# Reading the interface of a minibinder against an LYR domain protein

The target is a Complex 1 LYR protein domain-containing protein from Rhabditomorpha, possibly just one domain of it.

Target sequence: MSSAITKSAWVQLYKQLQKEAEKIPQYNYRSFYHRRIRDHFVANRAVKDVEQQKKLFQEAQKELESLKRQVVFCSLYPHNKTIVEQKLGH

Starting design, an 89-residue minibinder: DSFDELIANFSKKDQELFKKNEKELFASVESPEERKIITREIKELVKVAKKMLKAGKSVLSIKKELLKLAKKRNLSSNQLIFVFFLALQ

Predicted starting complex, target first:
Amino acid sequence: MSSAITKSAWVQLYKQLQKEAEKIPQYNYRSFYHRRIRDHFVANRAVKDVEQQKKLFQEAQKELESLKRQVVFCSLYPHNKTIVEQKLGH
Amino acid sequence: DSFDELIANFSKKDQELFKKNEKELFASVESPEERKIITREIKELVKVAKKMLKAGKSVLSIKKELLKLAKKRNLSSNQLIFVFFLALQ
């Protein structure tokens, strides 16, 4: 009980993940990560068991590190936005 | 060797997302035969990238190696980003 992951810790990690995903220039990869992060956050906050909460929080932290590597790789390519994003961004 | 095999382990929503972007990924590929060759090259480079990730190589080091291999195989930058993305999954 006293060692549960706090709401504030979850919200902060969620914000970090979404902020990192927003750095991805390519629409399809950015959309993939935004959706995965949201879906995991919604599913994880429904979990009541403290030990499972800790495990899920650690997995989300690992996801942040993996996402940072994706951002670095995607950001090293000065590629134009997708056809969909180009039309939207006039 | 097909695009569907590359994303077969994704969720249905994610498969739909990447199927919608398949056209961009193969924009400069004009024949089914060339698409099949490029798909096989993507699979091979994913293995290289995964091996380098497992070995603790930096993202910059992996990019340099993948760019070298991609030039020899006529892969686009979009295809290379996809290689690294798949390697992380």

All structures and binding outcomes here are predicted from modelled complexes, not measured.

The binder rests on the target through its second, fourth and fifth helices. Helix 5 lays Ile81, Phe84 and Phe85 across a largely aromatic surface that includes target Tyr29, Phe32, Tyr33 and Phe73. Helix 4 runs along the target from Arg69 to Tyr77, while helix 2 meets target Phe32 and Arg35. Each trial makes substitutions in the parent sequence, the best binder so far, and is judged against it.

## Trial 1

Binding-wise, the variant with p.Asn78Leu and p.Phe84Arg is predicted to be severely impaired. Binder Asn78 only grazes the target, but Phe84 lies against target Arg69, Gln70 and Phe73. The variant cannot be placed reliably, perhaps because a charge now faces target Arg69 where a ring used to fit. The parent sequence stays.

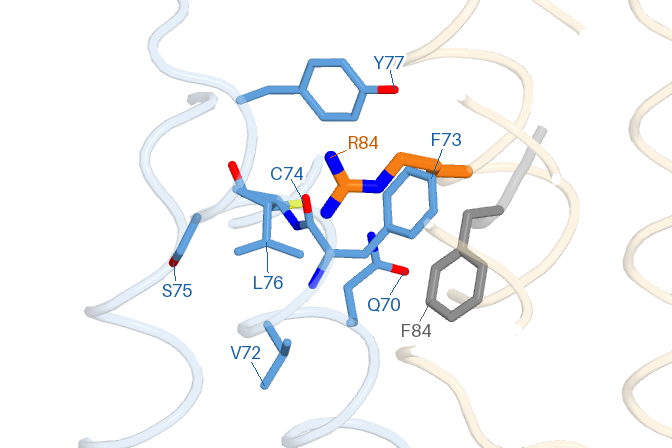
p.Phe84Arg laid onto the parent's pose near target Gln70, Phe73 and Tyr77, with the old side chain gray, the new one orange and target residues blue. In every panel, a dashed line is a polar contact in that particular model; the description keeps to bonds found in a majority of the models.

## Trial 2

Think of p.Asp14Glu with p.Phe85Ile as a large downgrade to predicted binding. In the parent, binder Asp14 forms a salt bridge with target Arg35, and binder Phe85 nestles among target Tyr29, Phe32, Tyr33 and Gln70. No dependable complex emerges for the variant. Isoleucine may fill that aromatic pocket poorly, though either substitution could be responsible. Neither is kept.

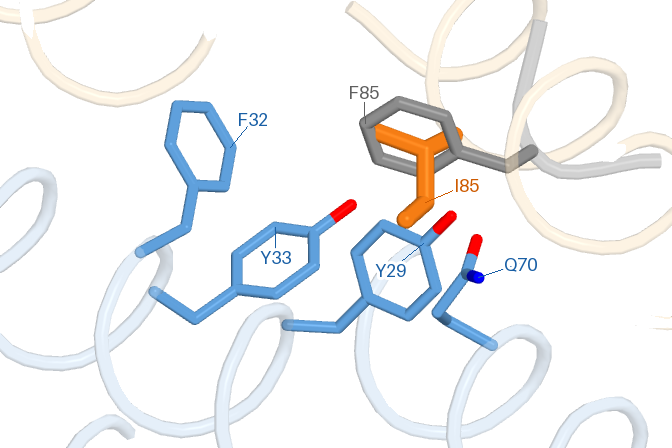
p.Phe85Ile among target Tyr29, Phe32, Tyr33 and Gln70.

## Trial 3

According to the structural model, combining p.Lys63Leu and p.Phe84Ile decreases binding to the target. On helix 4, leucine loses the lysine's contact with target Tyr77 and its hydrogen bond to the backbone of target Leu76. Binder Ile84 reaches only target Phe73, releasing Arg69 and Gln70. Both replacements appear to lack reach, and both are dropped.

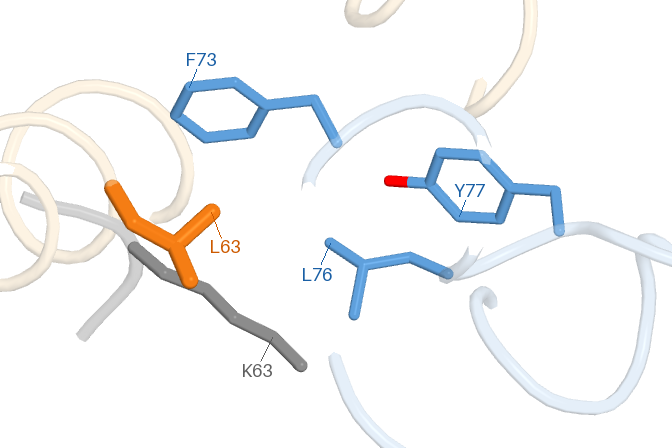
p.Lys63Leu beside target Phe73, Leu76 and Tyr77.

## Trial 4

Binding-wise, the variant with p.Asn21Ala, p.Leu67Ala and p.Leu88Gln is predicted to be improved. Binder Leu88 simply leans on target Gln70, whereas glutamine hydrogen-bonds to target Ser66, Arg69 and Gln70, including the Ser66 backbone. An amide both donates and accepts hydrogen bonds, which probably suits this polar patch. The alanines give up a faint touch on target Asn28 and a contact with target Tyr77. This variant becomes the parent sequence.

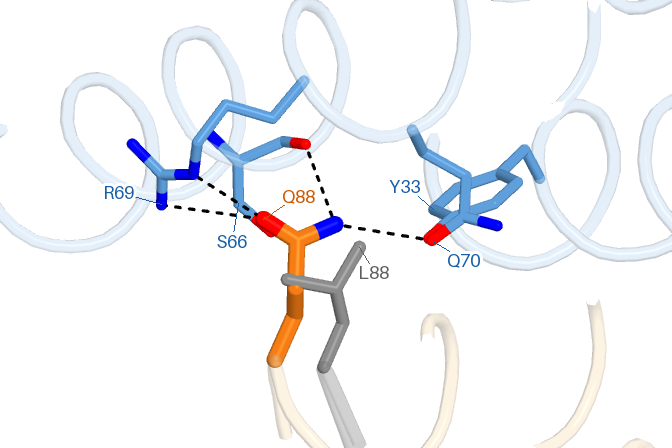
p.Leu88Gln with target Tyr33, Ser66, Arg69 and Gln70.

## Trial 5

Think of p.Lys13Arg, p.Phe84Asp and p.Phe85Ser together as a steep downgrade to expected binding. In this parent, binder Lys13 pairs with target Asp39, and arginine preserves its charge. Replacing both helix 5 rings with small polar groups removes much hydrophobic surface, the likelier reason that the variant finds no convincing placement. It is discarded.

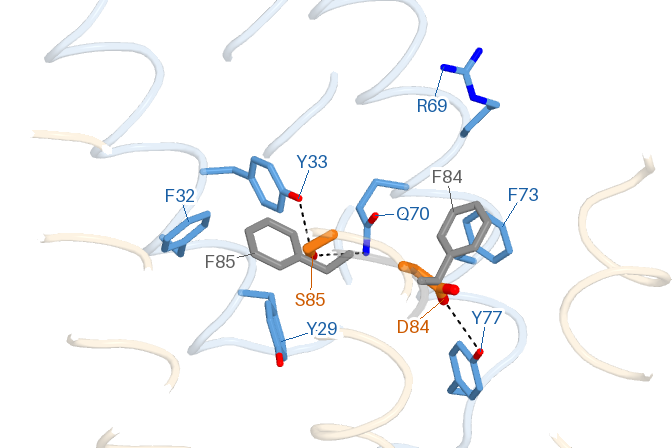
p.Phe85Ser and p.Phe84Asp facing target Tyr29, Phe32, Tyr33, Arg69, Gln70 and Phe73.

## Trial 6

According to the structural model, p.Phe10Ile with p.Leu17Pro leaves binding essentially unaffected. Binder Phe10, in a loop, only brushes target Arg36, so isoleucine has little to lose. Proline often disturbs helices, yet here it keeps the leucine's contacts with target Phe32 and Arg35. The parent sequence is retained.

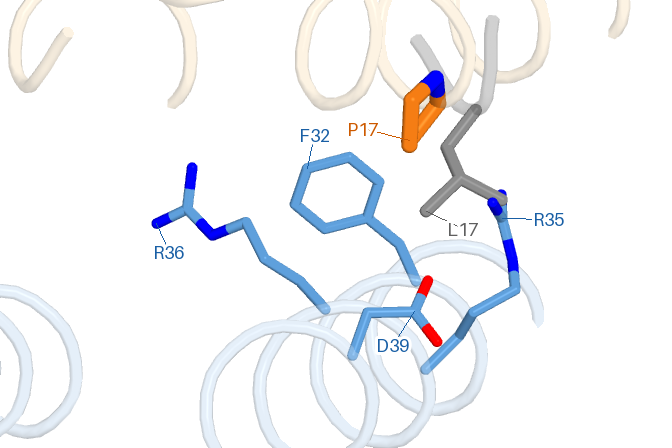
p.Leu17Pro near target Phe32, Arg35, Arg36 and Asp39.

## Trial 7

Binding-wise, the variant with p.Leu60Arg and p.Ile81Lys is computed to be greatly impaired. Binder Leu60 is peripheral, but Ile81 sits among target Gln26, Tyr29, Phe73 and Tyr77. Burying a lysine charge there is probably costly, although there is no trustworthy variant complex to inspect. Neither substitution goes forward.

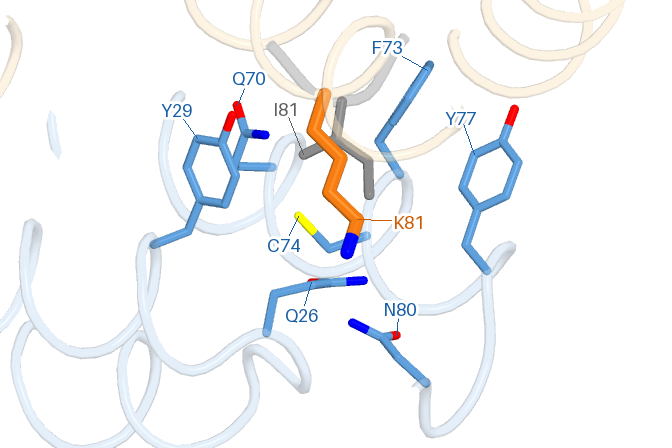
p.Ile81Lys laid onto the parent's pose, with target Gln26, Tyr29, Phe73 and Tyr77.

## Trial 8

Think of p.Val59Ile with p.Phe84Ile as a major downgrade to modelled binding. On helix 4, Ile59 keeps the valine's contacts with target Val72 and Phe73 but loses Arg69. Binder Ile84 again touches only target Phe73. Neither position now supports target Arg69, which may explain why such modest hydrophobic swaps cost so much. The parent stands.

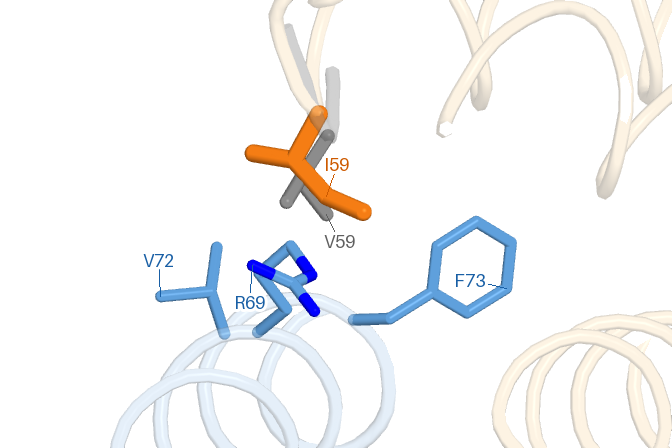
p.Val59Ile beside target Arg69, Val72 and Phe73.

## Trial 9

According to the structural model, the combination of p.Ser77His, p.Asn78Tyr and p.Gln88Thr sharply decreases binding. Binder His77 still touches target Tyr77, and binder Tyr78 adds a hydrogen bond to target Asn28 and firmer contact with Tyr29 and His79. However, the shorter binder Thr88 bonds only to target Gln70. Losing the glutamine's network plausibly outweighs the additions, and the variant is set aside.

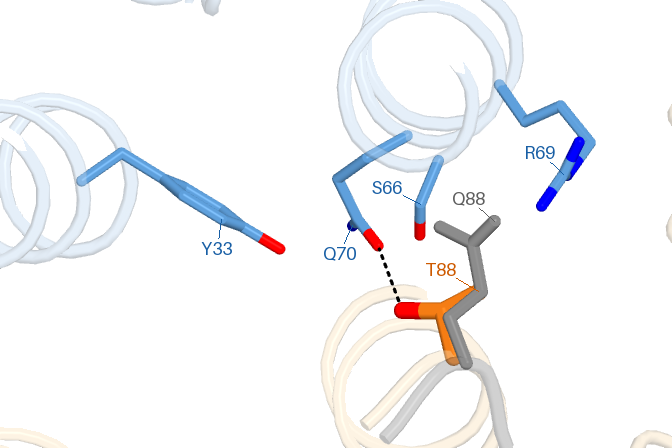
p.Gln88Thr with target Tyr33, Ser66, Arg69 and Gln70.

## Trial 10

Binding-wise, the variant with p.Ser28Thr and p.Phe84Ile is predicted to be heavily impaired. Binder loop position 28 makes no lasting target contact with either side chain, so suspicion falls on Ile84. It once more loses target Arg69 and Gln70, while binder Leu66 and Ile81 slip off target Phe73. The ring seems to support its neighbours' packing too. The parent is unchanged.

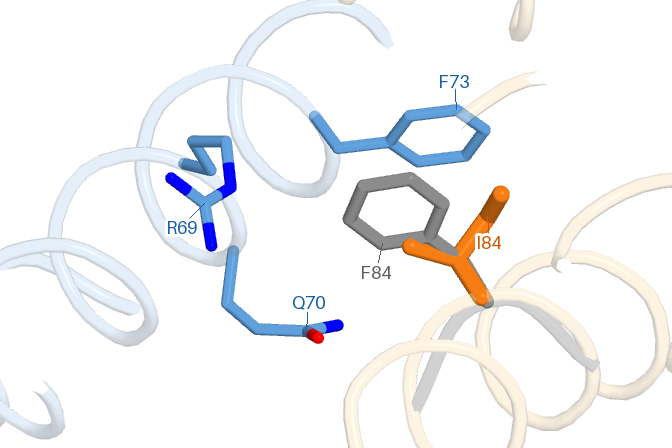
p.Phe84Ile facing target Arg69, Gln70 and Phe73.

## Trial 11

Think of p.Val59Phe with p.Gln88Thr as a large downgrade to computed binding. Binder Phe59 meets the same target residues as valine, but nearby binder Lys63 and Leu66 lose contacts, suggesting crowding along helix 4. Binder Thr88 merely skims the patch where glutamine forms its hydrogen bonds. Neither substitution is adopted.

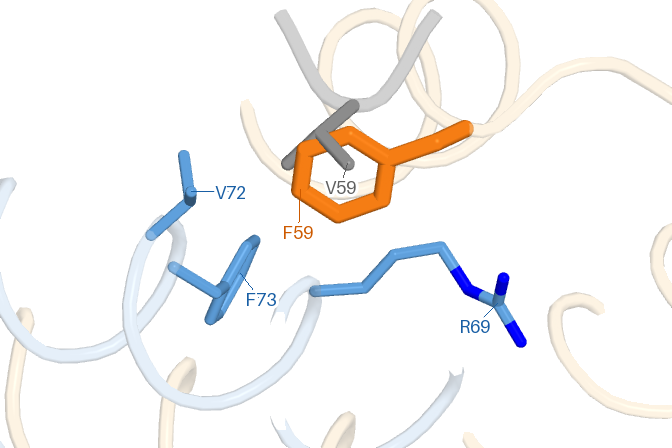
p.Val59Phe beside target Arg69, Val72 and Phe73.

## Trial 12

According to the structural model, p.Asp14Glu, p.Phe84Tyr and p.Phe85Tyr together greatly decrease binding. In this parent, binder Asp14 touches target Arg36 and hydrogen-bonds to target His40, while both phenylalanines abut target Gln70. The variant's placement is uncertain, so contacts cannot show whether the longer acid or the added hydroxyls matter more. The parent stays.

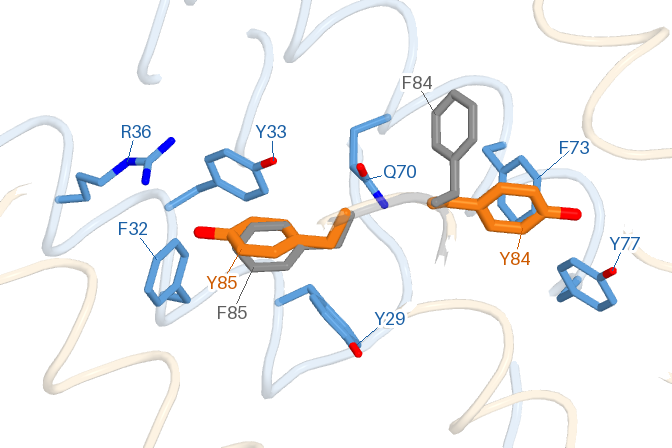
p.Phe85Tyr and p.Phe84Tyr laid onto the parent's pose, near target Tyr29, Phe32, Tyr33, Gln70 and Phe73.

## Trial 13

Binding-wise, the variant with p.Ala21Asn and p.Ala67Asp is expected to be improved. Neither alanine holds the target. The restored binder Asn21 now hydrogen-bonds to target Asn28, and binder Asp67 to target Tyr77, whose hydroxyl is a natural partner for a carboxylate. Binder Phe18 also settles against target Tyr29 and Phe32. Either substitution may contribute, and both enter the parent sequence.

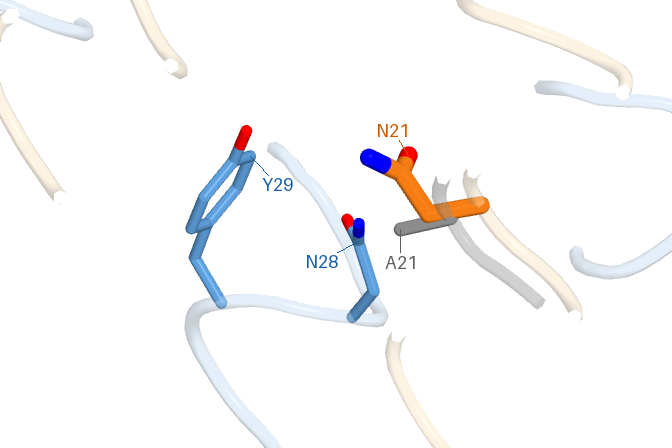
p.Ala21Asn near target Asn28 and Tyr29, with the old binder laid onto the new pose.

## Trial 14

Think of p.Leu17Asp with p.Leu66Phe as an upgrade to predicted binding. Binder Leu17 lies against target Asn28, Ser31 and Phe32. Aspartate instead touches target Tyr27 and Asn28 and forms a salt bridge with Arg35. Binder Phe66 keeps the contact with target Phe73, now between aromatic residues. Charge pairing and a broader packing surface may both help, even though binder Asn21 loses its hydrogen bond. This is the new parent sequence.

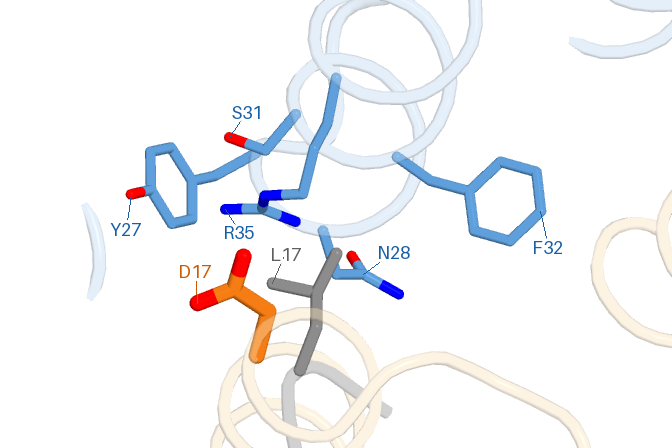
p.Leu17Asp among target Tyr27, Asn28, Ser31, Phe32 and Arg35.

## Trial 15

According to the structural model, combining p.Val59Trp, p.Leu80Val and p.Phe84Met decreases binding. Binder Trp59 keeps the valine's partners, while binder position 80 trades target Tyr77 for Phe73. Binder Met84, like isoleucine, misses target Arg69 and Gln70. New hydrogen bonds from the helix 5 backbone to target Gln70 apparently do not compensate, and the parent is kept.

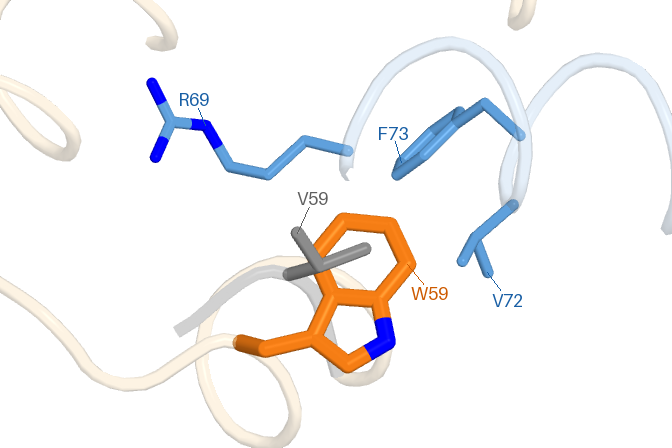
p.Val59Trp near target Arg69, Val72 and Phe73, with the old binder laid onto the new pose.

## Trial 16

Binding-wise, the variant with p.Phe10Trp, p.Ser11Tyr and p.Phe84Tyr is predicted to be impaired. Binder Trp10 maintains this parent's contact with target Phe32, and binder Tyr84 retains the phenylalanine's partners. Target Arg35 loses a glancing touch from binder position 11 and packing from binder Asp14. These small differences do not clearly explain the result. Nothing is carried forward.

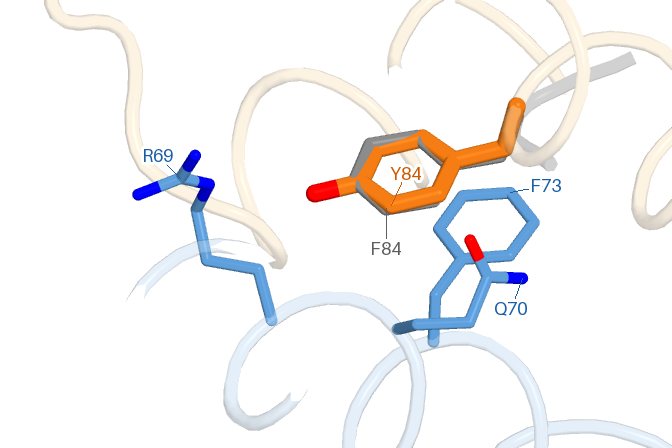
p.Phe84Tyr facing target Arg69, Gln70 and Phe73.

## Trial 17

Think of p.Val59Asn with p.Asp67Ile as a downgrade to modelled binding. Binder Asn59 keeps target Arg69 but leaves the hydrophobic Val72 and Phe73. Binder Ile67 cannot make the aspartate's hydrogen bond to target Tyr77. Polarity seems mismatched at both sites, and the parent remains.

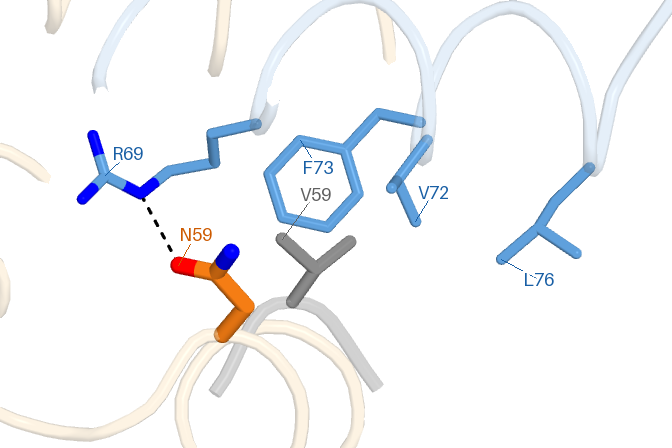
p.Val59Asn beside target Arg69, Val72, Phe73 and Leu76.

## Trial 18

According to the structural model, p.Asp17Ile with p.Asp67Thr strongly decreases binding. Binder Ile17 still touches target Tyr27 and Asn28 but forfeits the salt bridge to Arg35, and binder Thr67 loses hold of target Tyr77. Binder Asn21 regains its hydrogen bond, apparently too little to replace the carboxylates. Neither substitution is kept.

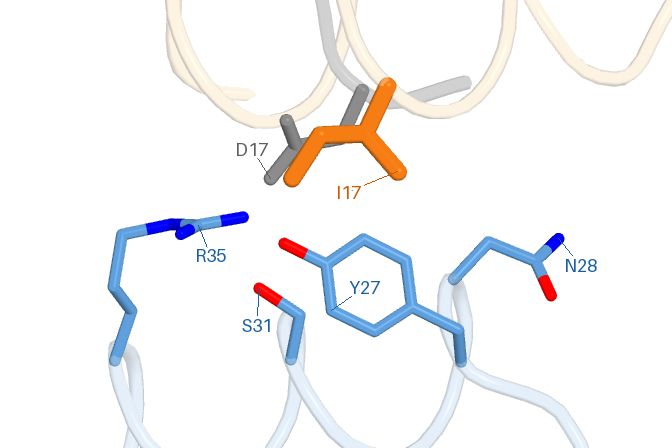
p.Asp17Ile among target Tyr27, Asn28, Ser31 and Arg35.

## What this target wants from a binder

The best design is the variant from trial 14: DSFDELIANFSKKDQEDFKKNEKELFASVESPEERKIITREIKELVKVAKKMLKAGKSVLSIKKEFDKLAKKRNLSSNQLIFVFFLAQQ

It differs from the start by p.Leu17Asp, p.Leu66Phe, p.Leu67Asp and p.Leu88Gln. Its predicted binding is far better, and its interface is modelled with confidence.

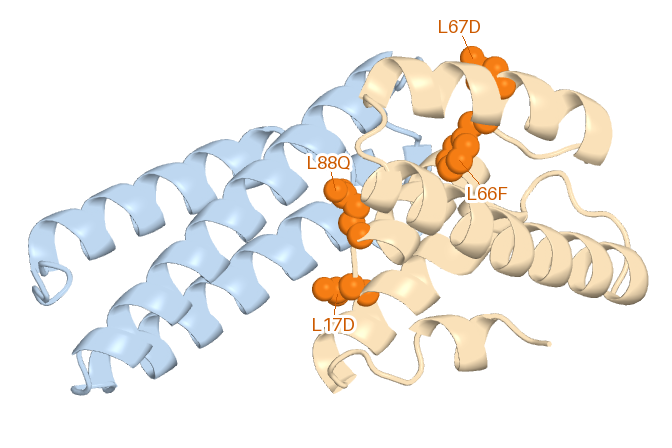
The final complex, with the target pale blue, the binder pale orange and side chains that differ from the start as orange spheres.

The predictions favor a hydrophobic centre, with binder Ile81, Phe84 and Phe85 covering the target surface around Tyr29, Phe32 and Phe73. Beside it, they favor a compact valine at binder position 59 and accommodate phenylalanine at 66.

Around that centre, they favor matched polar groups: binder Gln88 for target Ser66, Arg69 and Gln70, binder Asp67 for target Tyr77, and binder Asp17 for target Arg35. Binder Asn21 and Lys63 add contacts with target Asn28 and Leu76, respectively.

Because every trial combines substitutions, these individual preferences remain inferences. The predictions argue most consistently against replacing binder Phe84, even with tyrosine. They also disfavor charge in the binder's hydrophobic centre, replacing Phe85, larger or polar side chains at 59, threonine at 88, and removing the acids at 17 and 67.